# Design review: a minibinder for a DUF2267 protein

The target is a DUF2267 domain-containing protein from Actinomycetes: MSTTTKASAIDHATQVAHSWVNEVARQFDTGDREFAYGVLRAWLHVFRDRLTVEAAAHFAAQLPDLIRGVFYAGWDPSAVPIKYDAEGFAVRLAHDATLDKRDVGKASAAVTNAVTHFLPASHLDKAMGHLPPDVRALLRP

The starting binder has 76 residues: HERLRRAQERYAEMKDRYGDSSPRAQIIVDALGALLVSIVAFSPFVSEDDLDADVDEYERQFDTNERHLRRWEESQ

Backbone model:
Amino acid sequence: MSTTTKASAIDHATQVAHSWVNEVARQFDTGDREFAYGVLRAWLHVFRDRLTVEAAAHFAAQLPDLIRGVFYAGWDPSAVPIKYDAEGFAVRLAHDATLDKRDVGKASAAVTNAVTHFLPASHLDKAMGHLPPDVRALLRP
Amino acid sequence: HERLRRAQERYAEMKDRYGDSSPRAQIIVDALGALLVSIVAFSPFVSEDDLDADVDEYERQFDTNERHLRRWEESQ
């Protein structure tokens, strides 16, 4: 049975999403891909909720299809931006990713590095452009 | 999958009603669309239980966002 249409496109989209998870795992120096996915998902959600609706949409437009679906899962645009500082960002990331708080900085850096591995750094920089310096320092230490 | 087809129909109706009403509404509608497209694309490859959970979560998000869009429209 031929799989050269929708099934082939889904296989490609899945491979792209796995490469993002694999890169987060590599940056975090772990072999635990489920953990790496949880960190990526949590980071996307905490980052998304810190942004205005318009900024979130502009950032999301460059994401691969499956990662963009993850980015938008659970989004409440009527409640954003939630203007937390670096401490608030870190607390939320730790809770959502089930992280030890000692690992939050490493986790944030790992995801940032993975994102800029696949996307032009200028894209992430635009999204961060109006964030407080302490939040930017957490994302790009 | 009948729930998924109904979700797509509800999305199309919401897009028709709100999709051009403001730049913010367009963003909200497009975000729900991106999520729905992802669920549809993977539906043949996930268990029925996992698909039902994904659809349940999408519908809650849809209902919340549609309510906000309606309230926004009424406040204009």

The binder's second and third helices lie across a largely helical site, covering target Val53, Glu54 and Ala57 and the stretch from Tyr72 to Ser78, whose middle forms a loop. The far end of helix 2 reaches target Leu66, Ala7 and Ile10.

All structures and binding effects here come from computation, not laboratory tests. Each variant is compared with the parent sequence, the best design so far, which stays unless a replacement is stated. Edited residues always belong to the binder.

## Variant 1

Ala31→Glu replaces a small helix 2 residue resting against target Tyr72 and Trp75. Predicted association is disfavored relative to the parent sequence. No reliable pose emerges, probably because a long, charged side chain fits poorly against these rings.

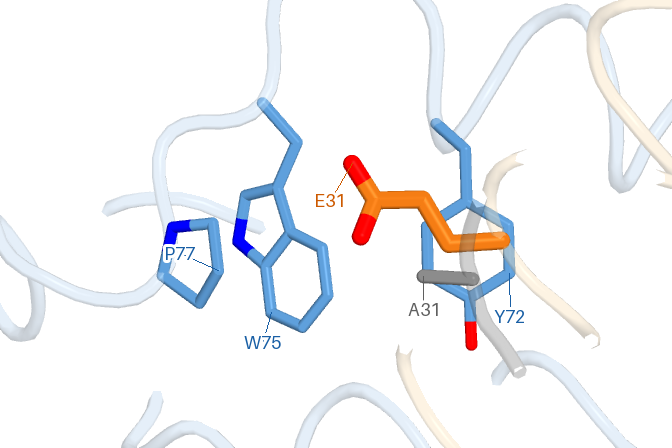
Ala31→Glu beside target Tyr72, Trp75 and Pro77, with the old side chain gray, the new one orange and target residues blue. These views use one predicted model apiece and draw its polar contacts as dashes; a bond that most other predictions lack is treated as absent in the text.

## Variant 2

Ala31→Lys changes the same position, while Ala41→Ser alters a residue grazing target Ile10. Predicted affinity falls, and the binder's placement is uncertain. Lysine may crowd the rings as glutamate would, though the serine could contribute.

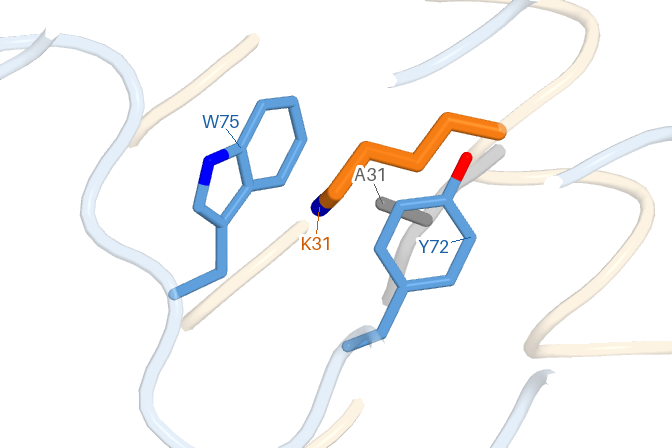
Ala31→Lys beside target Tyr72 and Trp75.

## Variant 3

Ala31→Ser again faces target Tyr72 and Trp75, and Thr64→Arg replaces a helix 3 residue that only brushes target Asp76. Together they push predicted binding sharply upward, giving a new parent sequence.

Ser31 keeps both aromatic contacts. Arg64 lies against Asp76, forms a salt bridge with it and hydrogen-bonds to the Trp75 backbone. Arginine's reach and charge plausibly explain the gain, although neither edit is tested alone.

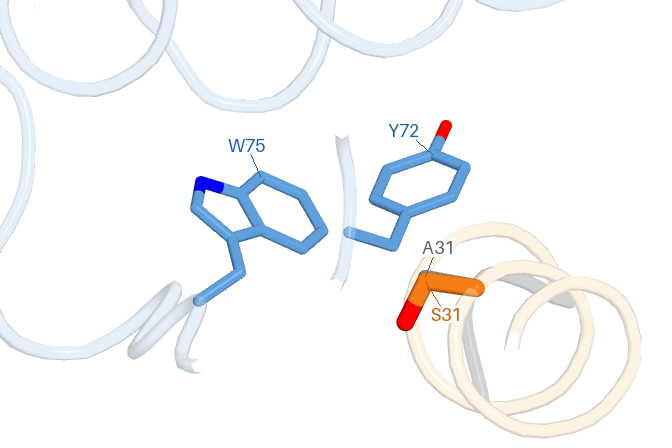
Ala31→Ser beside target Tyr72 and Trp75.

## Variant 4

Ser31→Val edits the residue against target Tyr72 and Trp75. This variant is predicted to bind far less avidly than the parent sequence and has no dependable pose. Since even uncharged valine is disfavored, the limit here appears to be space.

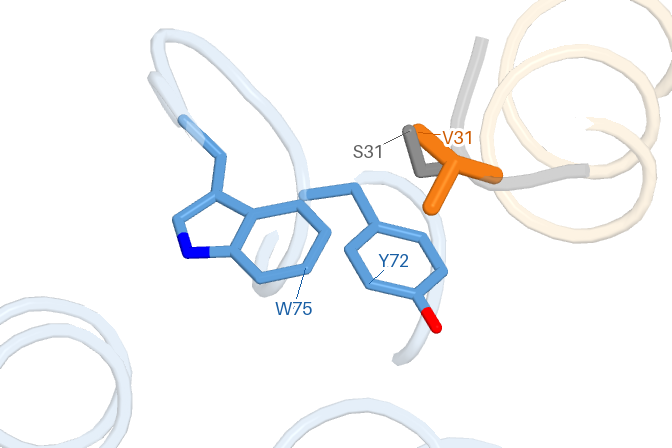
Ser31→Val beside target Tyr72 and Trp75.

## Variant 5

Ala41→His enlarges a residue skimming target Ile10 and Leu66, and Phe45→Trp changes one that now lacks steady target contact. The computed call is no real difference. His41 settles against both residues while Trp45 stays unengaged, so extra contact at this edge seems to add little.

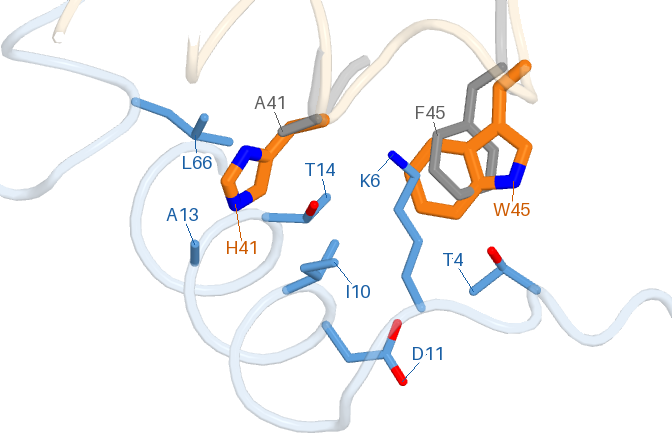
Ala41→His and Phe45→Trp near target Lys6, Ile10, Thr14 and Leu66.

## Variant 6

Ile28→Asp replaces a contact with target Pro77. Gln61→Asn shortens a helix 3 residue that touches target Gly74 and hydrogen-bonds to the backbone of Tyr72, Gly74 and Trp75. The pair greatly underperforms the parent sequence in prediction, with no trustworthy pose. Aspartate may suit the nonpolar proline poorly, and asparagine may fall short of the backbone.

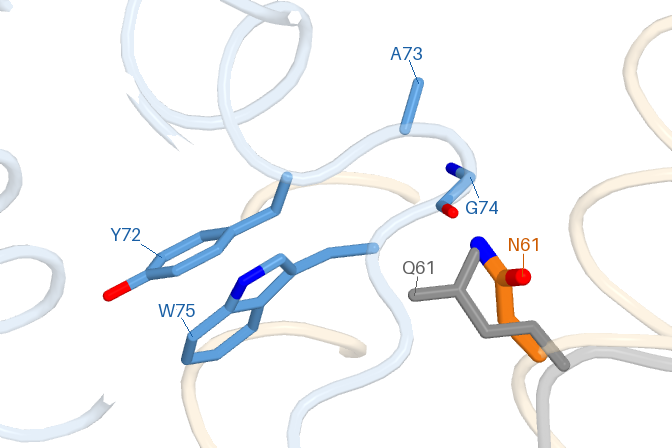
Gln61→Asn beside target Tyr72 through Trp75.

## Variant 7

Gln61→Lys and Arg64→Tyr replace the side chains bonding to the target's loop backbone and Asp76. Modelled association is strongly disfavored, and the pose is unresolved. Lysine cannot both donate and accept hydrogen bonds as glutamine does, and tyrosine cannot form the salt bridge, so either could be responsible.

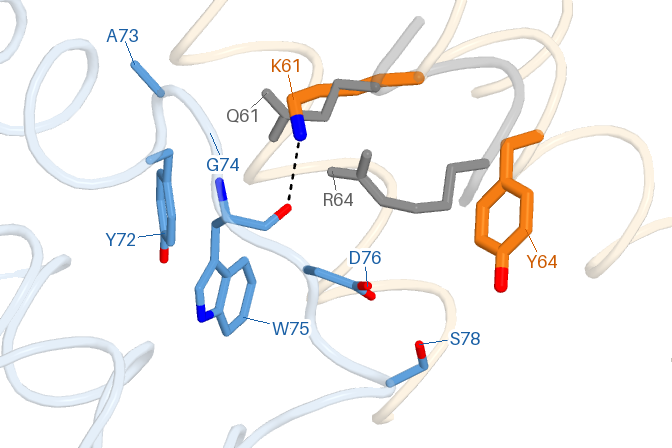
Gln61→Lys and Arg64→Tyr near target Tyr72 through Asp76 and Ser78.

## Variant 8

Ser38→Leu changes a helix 2 residue in marginal contact with target Leu66 and Gly69. Predicted affinity rises greatly, and this becomes the parent sequence.

Leu38 nestles against Leu66, Gly69 and Val70. Glycine's lack of a side chain leaves room between nonpolar neighbors, which leucine likely fills better than small, polar serine. Here the gain belongs to a single edit.

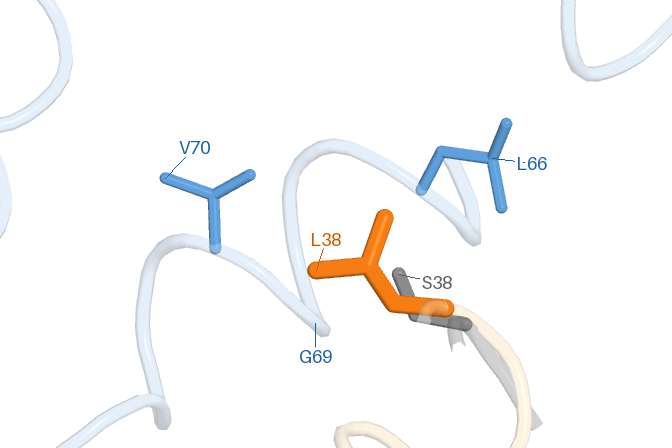
Ser38→Leu beside target Leu66, Gly69 and Val70.

## Variant 9

Ser31→Ala restores the original residue against target Tyr72 and Trp75, and His68→Tyr changes a helix 3 contact with target Ser78. Predicted binding essentially stays put. Ala31 keeps both contacts, and Tyr68 adds Pro77 without evident benefit. The serine hydroxyl looks dispensable, which points toward Arg64 as the source of the gain in variant 3.

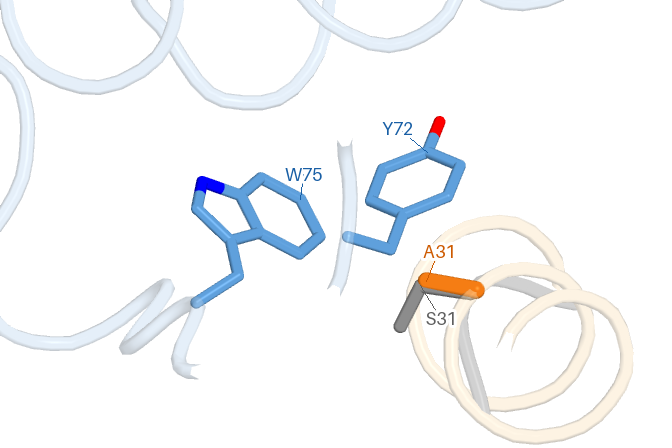
Ser31→Ala beside target Tyr72 and Trp75.

## Variant 10

Arg24→Leu replaces a helix 2 residue that leans on target Val53 and forms a salt bridge with Glu54. The variant is expected to bind less avidly than the parent sequence. Leu24 loses the bridge and scarcely reaches Val53, suggesting that arginine's length and charge both help.

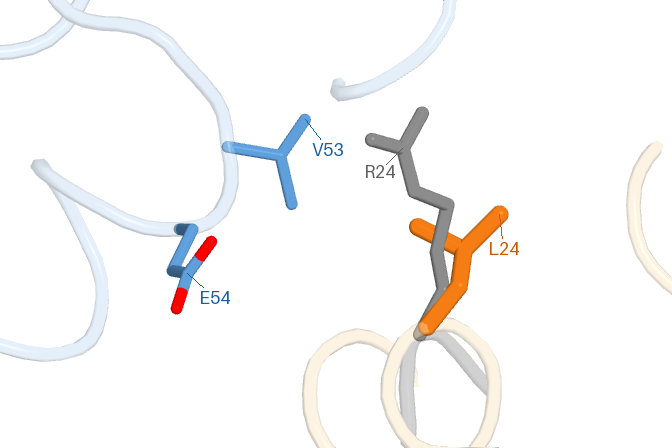
Arg24→Leu beside target Val53 and Glu54.

## Variant 11

Ser31→Ala, facing target Tyr72 and Trp75, comes with Leu35→Asn, at a residue touching target Ala73. The computed call is much worse. Both positions keep their partners, so contacts alone do not explain it. Because Ala31 is tolerated elsewhere, the likelier cause is a polar amide against Ala73's methyl group.

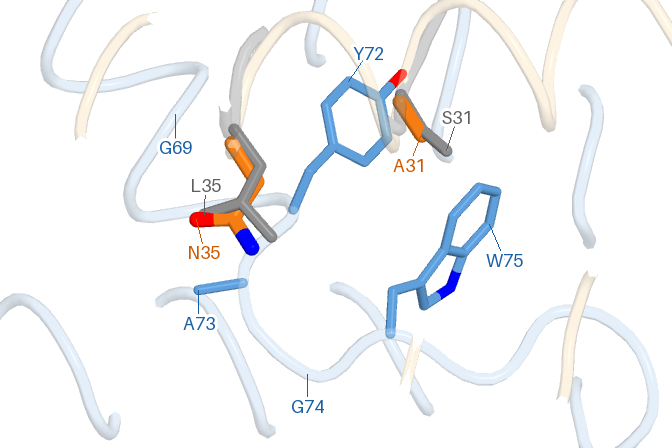
Ser31→Ala and Leu35→Asn near target Gly69 and Tyr72 through Trp75.

## Variant 12

Lys15→Arg, in helix 1 with no steady target contact, joins Ser31→Ala against target Tyr72 and Trp75 and His68→Tyr against Ser78. The set roughly matches the parent sequence in prediction. The edited positions keep their contacts, and Arg15 makes none. Binder Ala34 leaves Tyr72 and Arg64 lies less closely against Asp76, at no apparent cost.

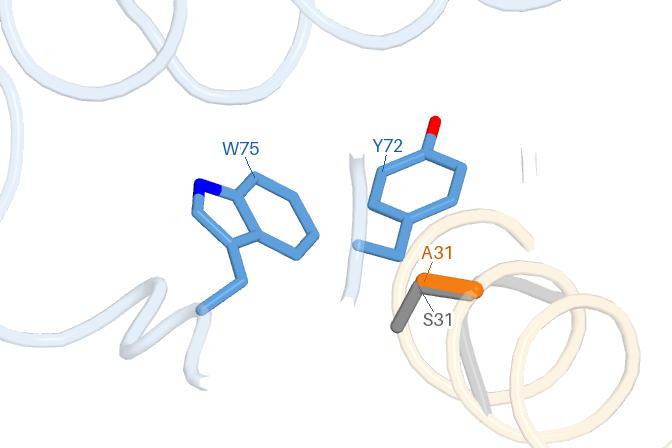
Ser31→Ala beside target Tyr72 and Trp75.

## Variant 13

Leu38→Arg alters the contact with target Leu66, Gly69 and Val70, and Gln61→Met alters the residue bonding to the loop backbone. Predicted association is heavily disfavored, with no convincing pose. Putting charge on a nonpolar patch and removing a hydrogen-bonding amide are both plausible causes.

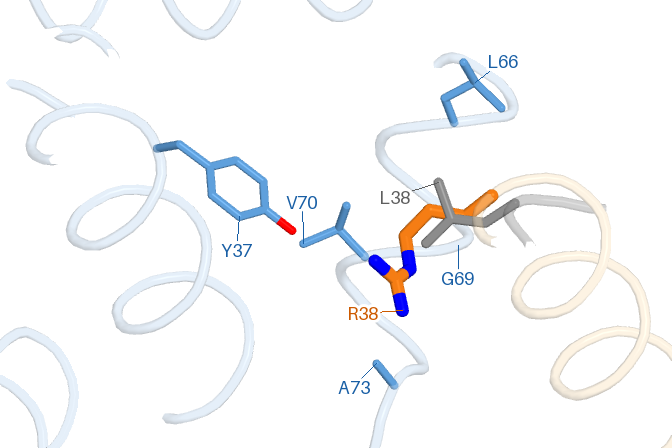
Leu38→Arg near target Tyr37, Leu66, Gly69, Val70 and Ala73.

## Variant 14

Ile27→Leu reshapes a helix 2 residue set among target Val53, Glu54, Ala57 and Trp75. Asn65→Phe enlarges a helix 3 residue touching target Pro77. Predicted affinity falls steeply, and no stable placement is found. The site may need isoleucine's particular branching, or phenylalanine may crowd Pro77.

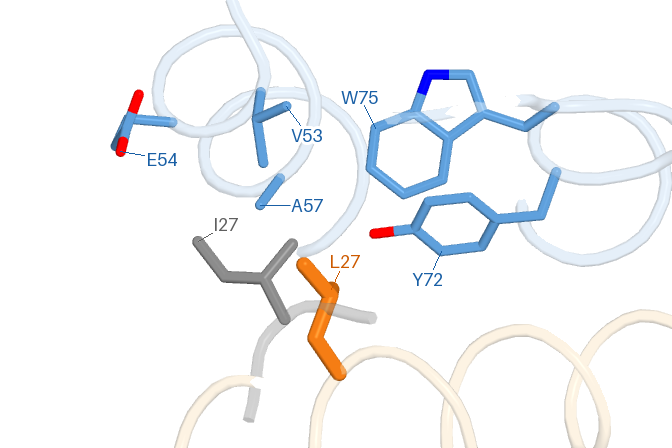
Ile27→Leu among target Val53, Glu54, Ala57, Tyr72 and Trp75.

## Variant 15

Ala34→Glu changes a helix 2 contact with target Arg68 and Tyr72, while Arg64→Lys changes the partner of target Trp75 and Asp76. These push predicted binding far downward. Neither new residue holds a steady contact, and binder Leu35 loses Ala73. Glutamate may be too bulky despite the nearby arginine, or lysine may not reproduce Arg64's bonding geometry.

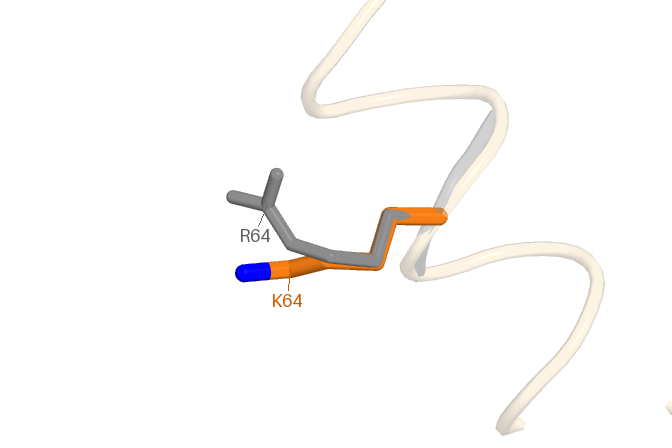
Arg64→Lys, with the old binder laid onto the new pose and no target residue close enough to draw.

## Variant 16

Arg24→Lys edits the contact with target Val53 and Glu54, Leu38→Ile the one with Leu66, Gly69 and Val70, and His68→Asp the one with Ser78. The variant is predicted to bind far less avidly and lacks a credible pose. The cause is unresolved, but even the conservative swaps change reach or branching.

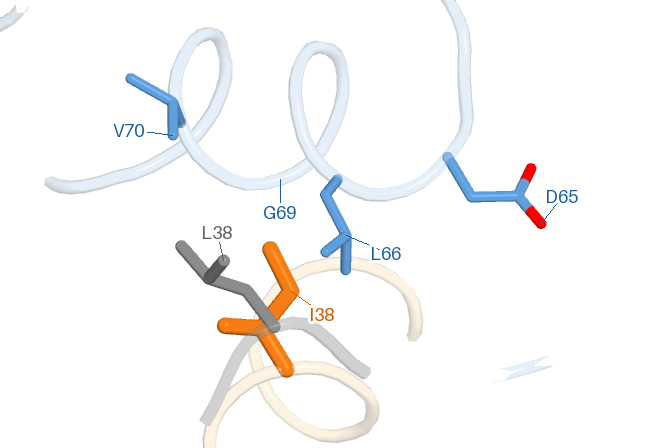
Leu38→Ile near target Asp65, Leu66, Gly69 and Val70.

## Variant 17

Gly19→Arg changes a loop residue without steady target contact, Ser31→Ala faces target Tyr72 and Trp75, and Leu35→Tyr faces Ala73. The computed call is better, and all three enter the parent sequence.

Arg19 makes no steady contact and the others keep their partners, leaving the gain unexplained by contacts. Tyrosine's ring may cover Ala73 better, but no variant isolates it.

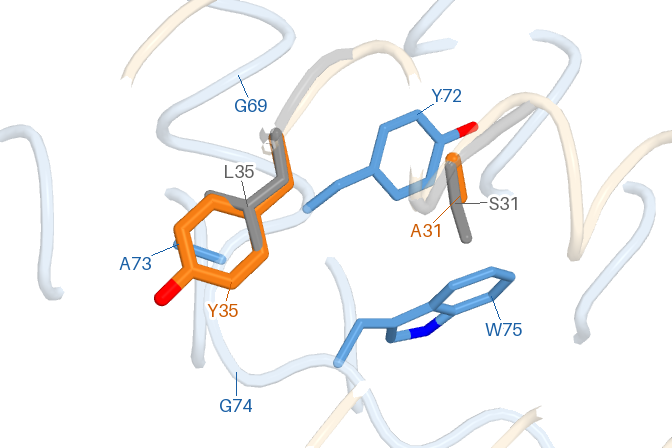
Leu35→Tyr and Ser31→Ala near target Gly69 and Tyr72 through Trp75.

## Variant 18

Ala31→Lys faces target Tyr72 and Trp75, Ala41→Gly removes a methyl group now touching Leu66, and Gln61→Asn shortens the loop-bonding residue. The set falls far below the parent sequence in prediction, with its pose undetermined. Lys31 and Asn61 each appear in earlier weaker variants, and glycine may also loosen the helix.

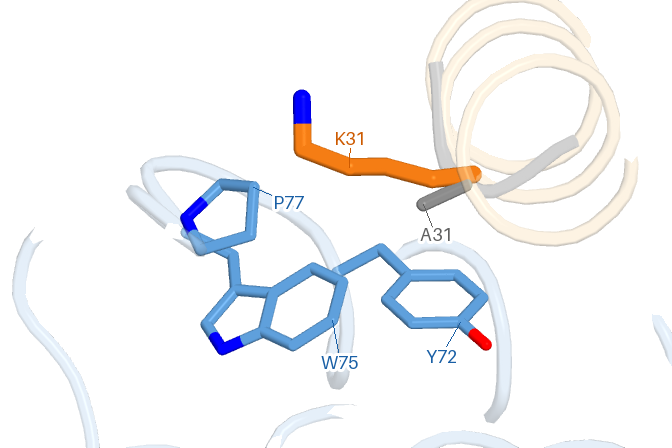
Ala31→Lys beside target Tyr72, Trp75 and Pro77.

## Variant 19

Ser43→Ala changes a helix 2 residue without steady target contact, and Asn65→Asp changes one touching target Pro77. Predicted association is on par with the parent sequence. Ala43 stays unengaged, while Asp65 keeps Pro77 but sits near the like-charged Asp76. Binder Arg64 regains its hydrogen bond to the Trp75 backbone, perhaps offsetting the repulsion.

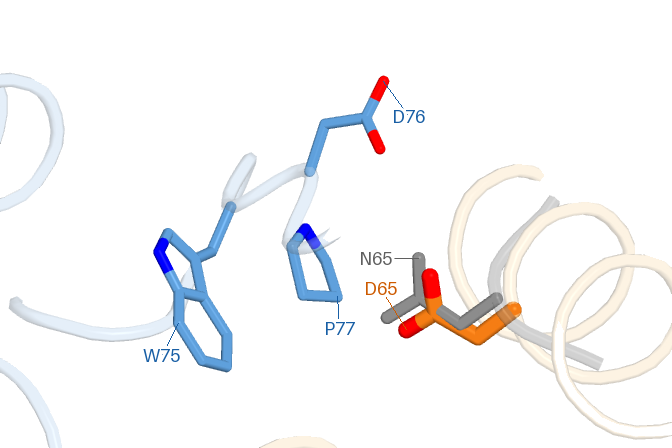
Asn65→Asp beside target Trp75, Asp76 and Pro77.

## What the target wants

The best design is variant 17: HERLRRAQERYAEMKDRYRDSSPRAQIIVDALGAYLVLIVAFSPFVSEDDLDADVDEYERQFDRNERHLRRWEESQ

It differs from the start by Gly19→Arg, Leu35→Tyr, Ser38→Leu and Thr64→Arg, with position 31 back at alanine. It is predicted to bind far better than the start, through a confidently modelled interface.

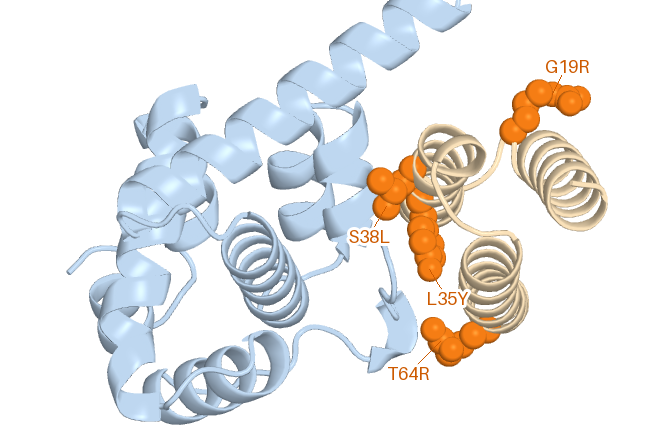
The final complex, with the target pale blue, the binder pale orange and side chains that differ from the start as orange spheres.

On binder helix 2, the predictions favor alanine or serine at 31 against target Tyr72 and Trp75, and leucine at 38 over Leu66, Gly69 and Val70. Position 35 appears to prefer a large, mostly nonpolar side chain against Ala73. Arginine at 24 is favored over leucine beside Val53, though in the final model it bonds to the Pro77 backbone instead of Glu54.

On helix 3, they favor Arg64 pairing with target Asp76 and Gln61 bonding to the loop backbone. Every variant replacing either is predicted to bind far worse, though always with other edits present. The same caveat applies to keeping binder Ile27, Ile28 and Ala34.

The predictions argue against anything larger than serine at 31, a small polar residue at 35 or 38, and assuming that conservative swaps are safe. Binder positions 15, 41, 43, 45, 65 and 68 each tolerate some change, but show no predicted gain.